# Fitting a minibinder to a DUF5330 protein

The starting design is an 80-residue minibinder that lays its first helix across a DUF5330 domain-containing protein from Hyphomicrobiales.

Target sequence: MFRIVCAIGLSCLSATIAYGQSPRFCRNSVAPGEEIETRFMGIGYALLMHALAEKYCGAEPAPMAPKFLGHLKRQGCGPETEIYRDVEMSISKLDGANLKLLAQGGGPGLSLSERQAQDWAASASKELGGCERLIKLHNSEPESWQ

Starting binder: VFFFFNFSDNNLGLLFFRIMSLIIRVKQLKKQIKEGKLSPEEKKEAKEQIKEAKEIIKELAKKVPPNSGEDIKKLIKEVE

Predicted structure:
Amino acid sequence: MFRIVCAIGLSCLSATIAYGQSPRFCRNSVAPGEEIETRFMGIGYALLMHALAEKYCGAEPAPMAPKFLGHLKRQGCGPETEIYRDVEMSISKLDGANLKLLAQGGGPGLSLSERQAQDWAASASKELGGCERLIKLHNSEPESWQ
Amino acid sequence: VFFFFNFSDNNLGLLFFRIMSLIIRVKQLKKQIKEGKLSPEEKKEAKEQIKEAKEIIKELAKKVPPNSGEDIKKLIKEVE
């Protein structure tokens, strides 16, 4: 088992950039036979939770780029890596998003009224543990979100 | 044209974000239909949105790596 604990431990920091290559856990592409770090799913989950905390639950706006990108850099995935660039793009696209865009999931033909987006956000917040929990996580550091 | 996140096939964080958002929408719509409080027109719209969301989830699921976490695979299966 090559995942989770290694991603937390200091040994993952030794996975520095070799000339011309980024570490495997810093790539978002998966070749046949490769394993992917489960924290990519956790990043997507955290992005949803933070967006709901700010856009529905009333949390204070927080600078998500320092939190997410700083976390990746501390794990050995600097600005030159695929995951850093993809997370940077994700945060950029989520900046300014309203509840309708969050609820639509980017699907063609899926359209919501403002009321439907509010109803979605209420359901999503409840499923993810409620607004009190989402605000608490929003104010915490990424290393504690596991 | 959607603002959501079709700019890179390799953006796994946004891929999971999109899938989770749509799964929550499908679950919500199914609950509303079961509760029976929707007008006939609202019920028709909800069924159409479930159908569209399932199609998008199906296409996005093709991009989920086989070694991804079991939680997202379970969620996708629940709304199929």

Along helix 1, binder Phe16 meets target Phe40 and Met41, binder Phe17 sits among target leucines, and binder Ile24 lies against target Trp120 and Ala124. Loops and two other helices add flanking contacts. All structures and binding effects here are computed, and would need experiments to confirm them.

Each variant is built from and compared with the working design, the best so far.

## Helix 1 and its flanks

What does L12F do in helix 1, where Leu12 rests on target Asn28 and Phe40?

Result: Predicted affinity hardly changes, and Leu12 stays. Phenylalanine keeps both partners and adds a backbone hydrogen bond to target Asp86, with no evident benefit.

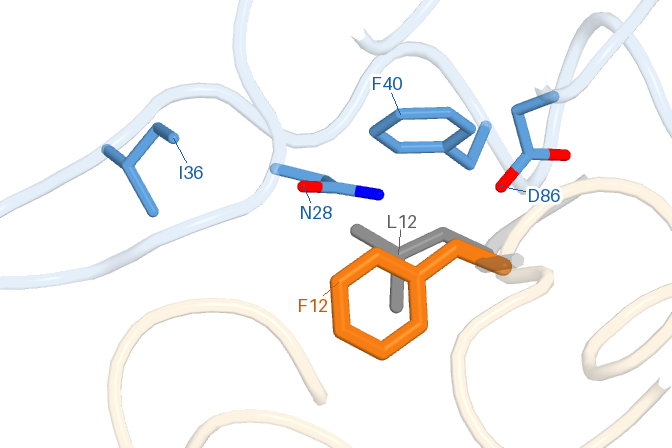
L12F, with the old side chain gray, the new one orange, and target Asn28, Ile36, Phe40 and Asp86 blue. Each close-up shows one of several predicted models, with close polar atoms joined by dashes; a bond that most other predictions lack is treated as absent in the text.

In helix 1, binder Ser21 hydrogen-bonds to the backbone of target Leu102 and, through its own backbone, to target Trp120. How does S21A fare?

Result: The variant is predicted to bind more tightly and becomes the working design. Only the Trp120 bond remains. Burying a hydroxyl here may cost more than its hydrogen bond repays.

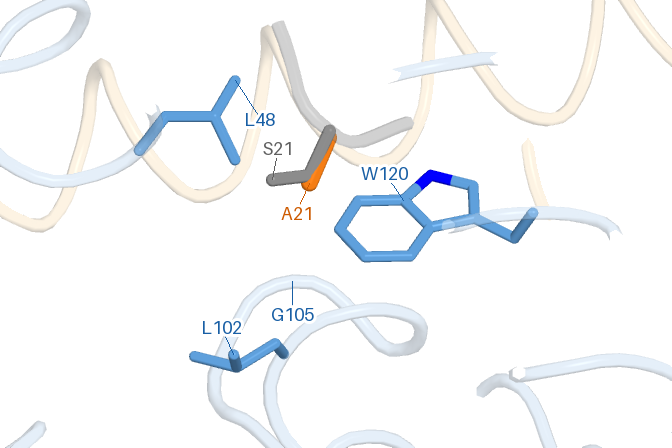
S21A among target Leu48, Leu102, Gly105 and Trp120.

What follows from E52Q in helix 2, where Glu52 grazes target Leu110?

Result: Affinity is expected to stay similar, so Glu52 remains. Glutamine makes equally marginal contact, suggesting that this charge matters little.

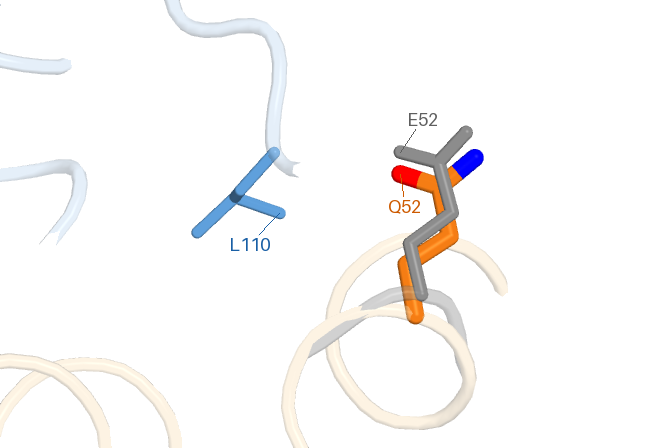
E52Q beside target Leu110.

Binder Leu14, in helix 1, touches target Lys93 and Leu94, and its backbone bonds to target Ser90. Binder loop residue Ser68 meets target Glu37. What does L14N/S68N do?

Result: This pair is predicted to bind far more weakly and is dropped. No reliable bound arrangement emerges, so its contacts are unknown. Losing leucine's nonpolar surface is a plausible cause, but neither mutation is tested alone.

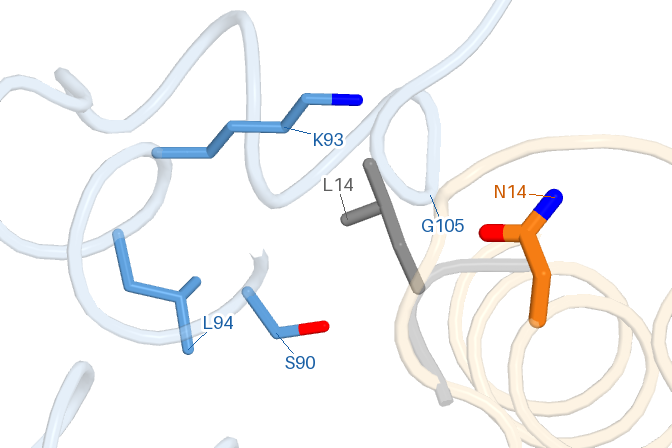
L14N with target Ser90, Lys93, Leu94 and Gly105.

Binder Met20, in helix 1, lies on target Gly44 and Tyr45, while Ile72 in binder helix 3 brushes target Glu37. How does M20V/I72H compare?

Result: Predicted binding is about the same, and neither mutation is kept. Valine reaches only Tyr45, while histidine meets target Met41, so losses and gains may cancel.

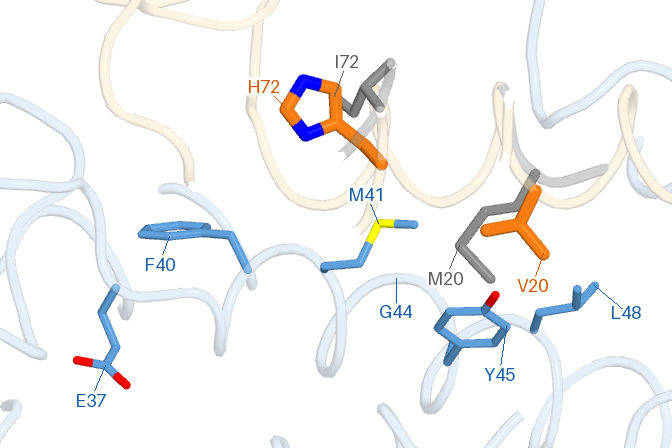
M20V/I72H near target Glu37, Met41, Gly44 and Tyr45.

Binder Asn11, just before helix 1, hydrogen-bonds to target Ser90 and the Asp86 backbone, and touches target Met89. What happens with N11Y?

Result: Little change in affinity is expected, and Asn11 stays. Tyrosine lies against Asp86 and Met89 without either bond, perhaps compensating with its ring surface.

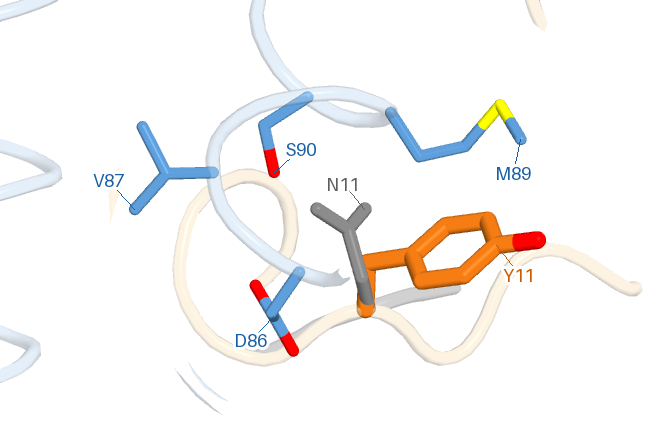
N11Y with target Asp86, Val87, Met89 and Ser90.

What does M20F do where binder Met20 covers target Gly44 and Tyr45?

Result: The mutation is expected to enhance affinity and is carried forward. Phenylalanine keeps both contacts and adds target Met41. Glycine has no side chain, so a ring probably fills the space above it better than methionine or valine.

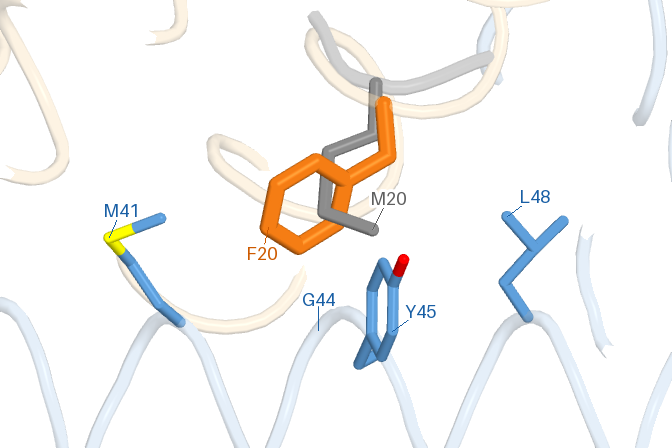
M20F against target Met41, Gly44, Tyr45 and Leu48.

## The polar rim

Binder Asn11 touches target Met89 and bonds to target Ser90. Glu45 in binder helix 2 hydrogen-bonds to target Gln116, and Glu70 in binder helix 3 skims target Glu37. How does N11G/E45K/E70A fare?

Result: Weaker binding is predicted, and the working design stands. Glycine makes only glancing contacts, the other new residues make no steady ones, and binder Leu14 loses its Ser90 bond and Leu94 contact with the target. Lost hydrogen bonds or a more flexible loop could contribute.

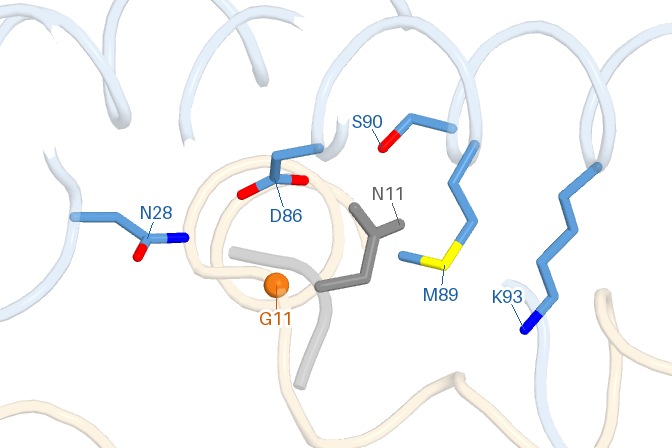
N11G near target Asn28, Asp86, Met89 and Ser90.

Binder Lys27, in helix 1, forms a salt bridge with target Glu127, while binder Glu45 bonds to target Gln116. What does K27L/E45N change?

Result: The pair is expected to reduce affinity and is set aside. Leucine finds no steady partner, asparagine scarcely reaches Gln116, and binder Gln28 loses its bond to the target's Asp119 backbone. Both variants that replace Glu45 suffer, hinting that its bond helps, though the lost salt bridge could also explain this one.

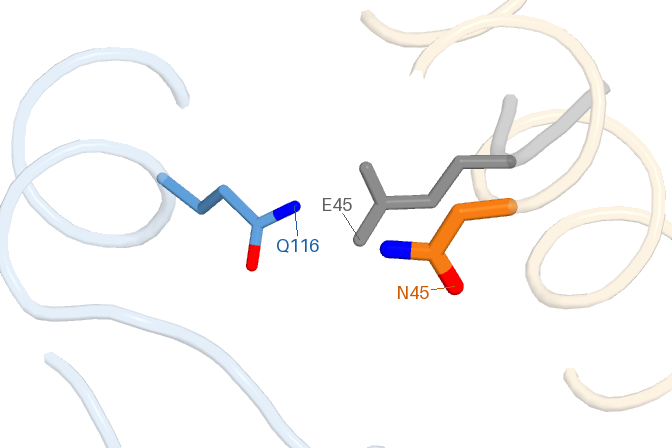
E45N beside target Gln116.

## The hydrophobic face and neighbouring target loop

Along binder helix 1, Gly13 makes a backbone hydrogen bond to target Asp86. Binder Phe17 contacts target Leu47, Leu48, Leu94 and Leu102, and binder Ile24 meets target Ala124. What comes of G13V/F17I/I24F?

Result: Predicted to bind more tightly, this variant becomes the working design. Valine contacts target Phe40, Ile43 and Asp86; isoleucine meets target Gly44, Leu47 and Leu94; phenylalanine spans target Leu48, Ala124, Glu127 and Leu128. Binder Phe5 also gains a backbone bond to target Gly106. Spreading nonpolar bulk along the helix may improve the fit, but no single mutation can be credited.

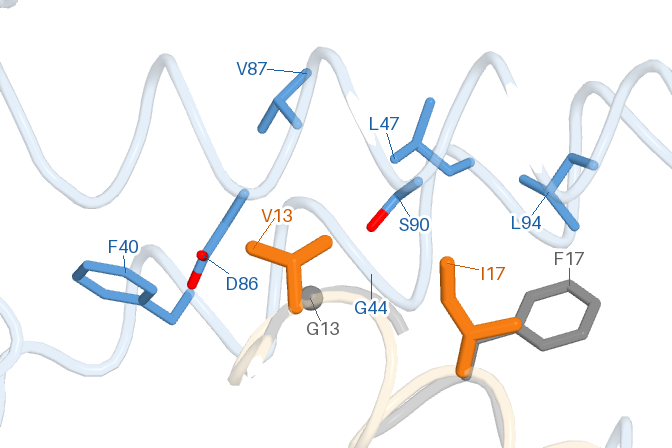
G13V/F17I among target Phe40, Gly44, Leu47, Asp86 and Leu94.

Binder Leu14 now rests on target Ser90 and Lys93, binder Leu22 on target Gln104 and Gly105, and binder Phe24 on the patch around target Ala124. How does L14M/L22S/F24Y, all in helix 1, compare?

Result: Expected affinity is much the same, and none is adopted. Methionine and tyrosine preserve their predecessors' contacts, while serine nearly loses touch. A new hydrogen bond from binder Gln32 to target Asp119 may offset that loss.

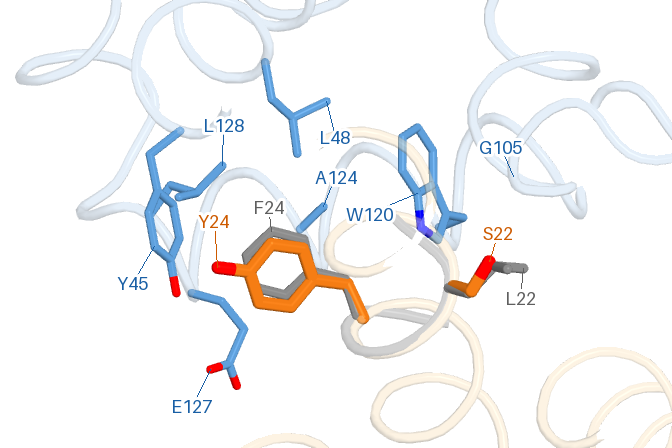
L22S/F24Y with target Leu48, Gly105, Ala124, Glu127 and Leu128.

Binder loop residue Phe7 has no steady partner, and binder Leu14 and Phe24 sit as just described. What about F7L/L14Y/F24M?

Result: Comparable binding is predicted, leaving the working design unchanged. The new leucine stays unengaged, tyrosine adds target Leu94 and a bond to the target's Gly106 backbone, and methionine keeps the patch except for target Glu127. Binder positions 14 and 24 seem to accept several large side chains.

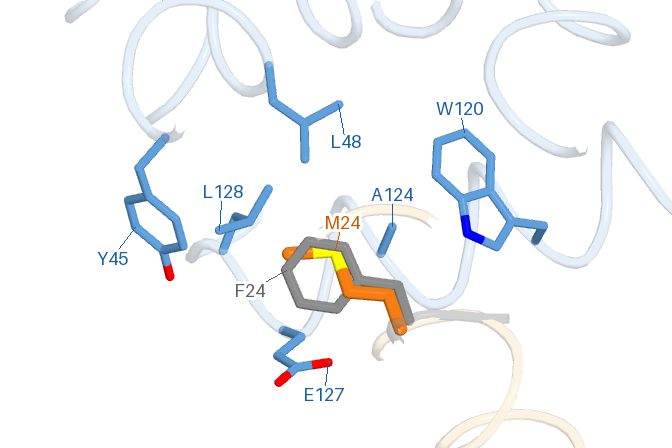
F24M near target Leu48, Ala124, Glu127 and Leu128.

Binder Arg18, in helix 1, lies against target Gly105 and hydrogen-bonds to its backbone. What is the effect of R18A?

Result: It is expected to reduce affinity sharply, so Arg18 stays. Alanine touches target Pro108 but loses Gly105, and the binder's N-terminal loop sheds several contacts while gaining another. Arginine's long hydrogen-bond-donating side chain probably anchors this glycine-rich target loop.

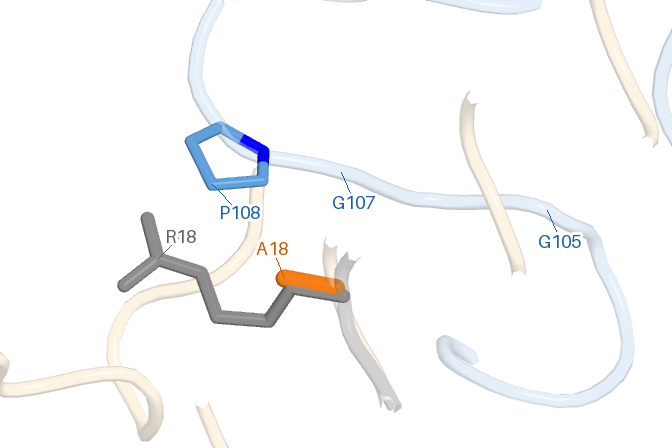
R18A beside target Gly105, Gly107 and Pro108.

Binder Leu12 contacts target Asn28, Ile36 and Phe40, with a backbone bond to target Asp86. How does L12I fare?

Result: Predicted affinity holds roughly level, and leucine is retained. Isoleucine keeps all of these but Ile36. As with L12F, the exact hydrophobic shape seems unimportant.

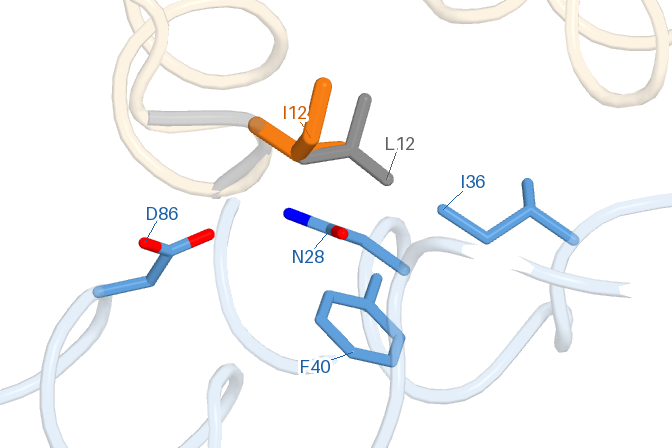
L12I with target Asn28, Ile36, Phe40 and Asp86.

## The N-terminus and the sides of the interface

The binder's Val1 has no steady contact, and its Ile56, in helix 2, grazes target Pro108 and Gly109. What does V1N/I56N do?

Result: The pair is predicted to bind more tightly and is kept. Asn1 of the binder stays free, and its Asn56 only brushes Pro108. Elsewhere, binder Gln28 gains target Asp119 and Trp120, and binder Gln32 bonds to Asp119. Those gains also accompany the neutral L14M/L22S/F24Y, so the contacts do not clearly explain the improvement.

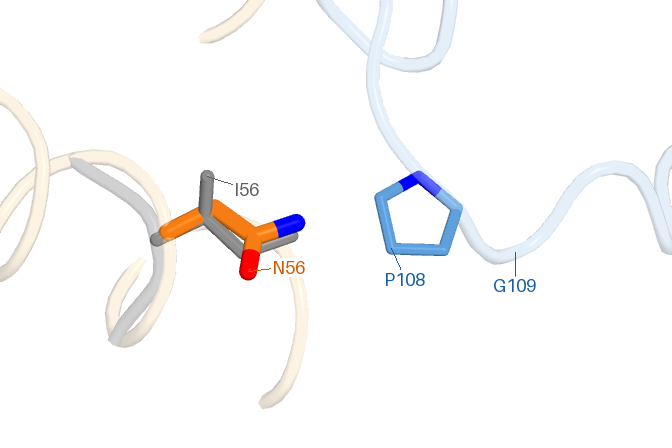
I56N near target Pro108 and Gly109.

What happens with F3A in the N-terminal loop, where Phe3 lightly touches target Gly106?

Result: No appreciable shift in affinity is expected, and Phe3 remains. Alanine has no steady partner, suggesting that the ring contributes little.

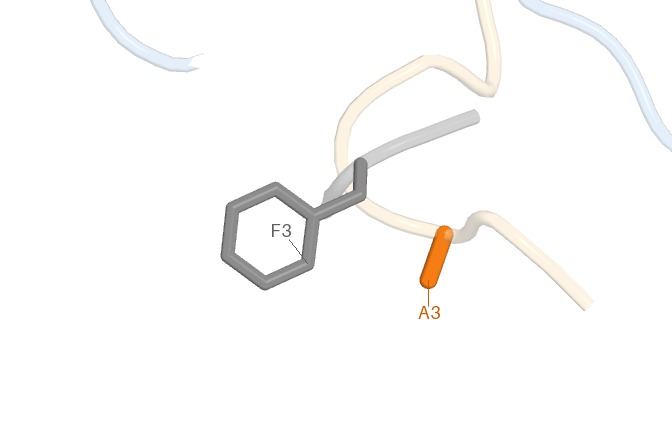
F3A, with the old binder laid onto the new pose and no target residue close enough to draw.

Binder Leu14 lies on target Ser90 and Lys93, binder Lys31 in helix 1 sits near the like charge of target Lys126, and binder Glu52 skims target Gly109. How does L14D/K31R/E52Q compare?

Result: The variant is predicted to bind more weakly and is dropped. Aspartate bonds to Ser90 and forms a salt bridge with Lys93; arginine does likewise with target Ser123 and Glu127; glutamine meets target Gly109 and Leu110. Binder Phe5 and Val13 lose contacts. Together with L14N/S68N, this suggests that short polar side chains suit position 14 poorly, perhaps because shedding their water is costly, though neither variant isolates that position.

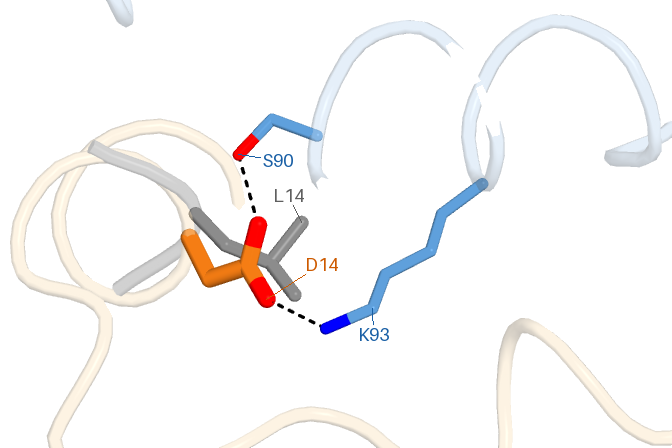
L14D beside target Ser90 and Lys93.

## The whole interface

The best design carries V1N/G13V/F17I/M20F/S21A/I24F/I56N. It is predicted to bind far more tightly than the start, with a confidently modelled interface.

Final binder: NFFFFNFSDNNLVLLFIRIFALIFRVKQLKKQIKEGKLSPEEKKEAKEQIKEAKENIKELAKKVPPNSGEDIKKLIKEVE

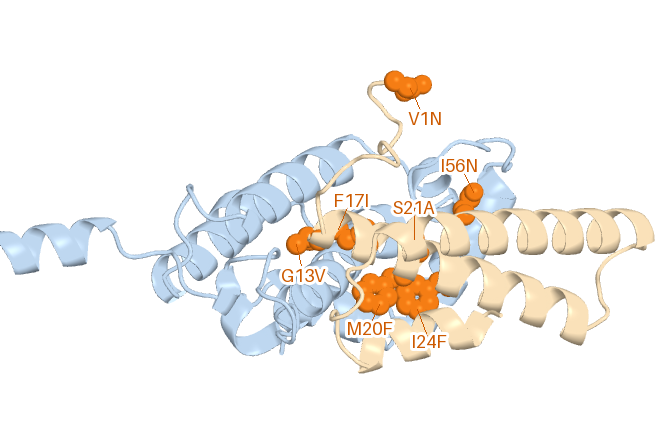
The final complex, with the target pale blue, the binder pale orange and the mutated side chains as orange spheres.

The predictions favor a binder helix with a long nonpolar face: Val13 and Ile17 near target Ile43 and Leu47, an aromatic ring at binder position 20 over target Gly44, a small alanine at 21, and a large hydrophobic residue at 24 against target Ala124 and Leu128. Binder positions 12 and 14 tolerate several bulky, largely nonpolar side chains.

Among polar contacts, the predictions most clearly favor binder Arg18 reaching the backbone of target Gly105. Less directly, they support keeping binder Lys27 opposite target Glu127 and binder Glu45 opposite target Gln116. They argue against trimming Arg18 to alanine, stripping those rim contacts, or placing a short polar residue at binder position 14, even one that gains a salt bridge.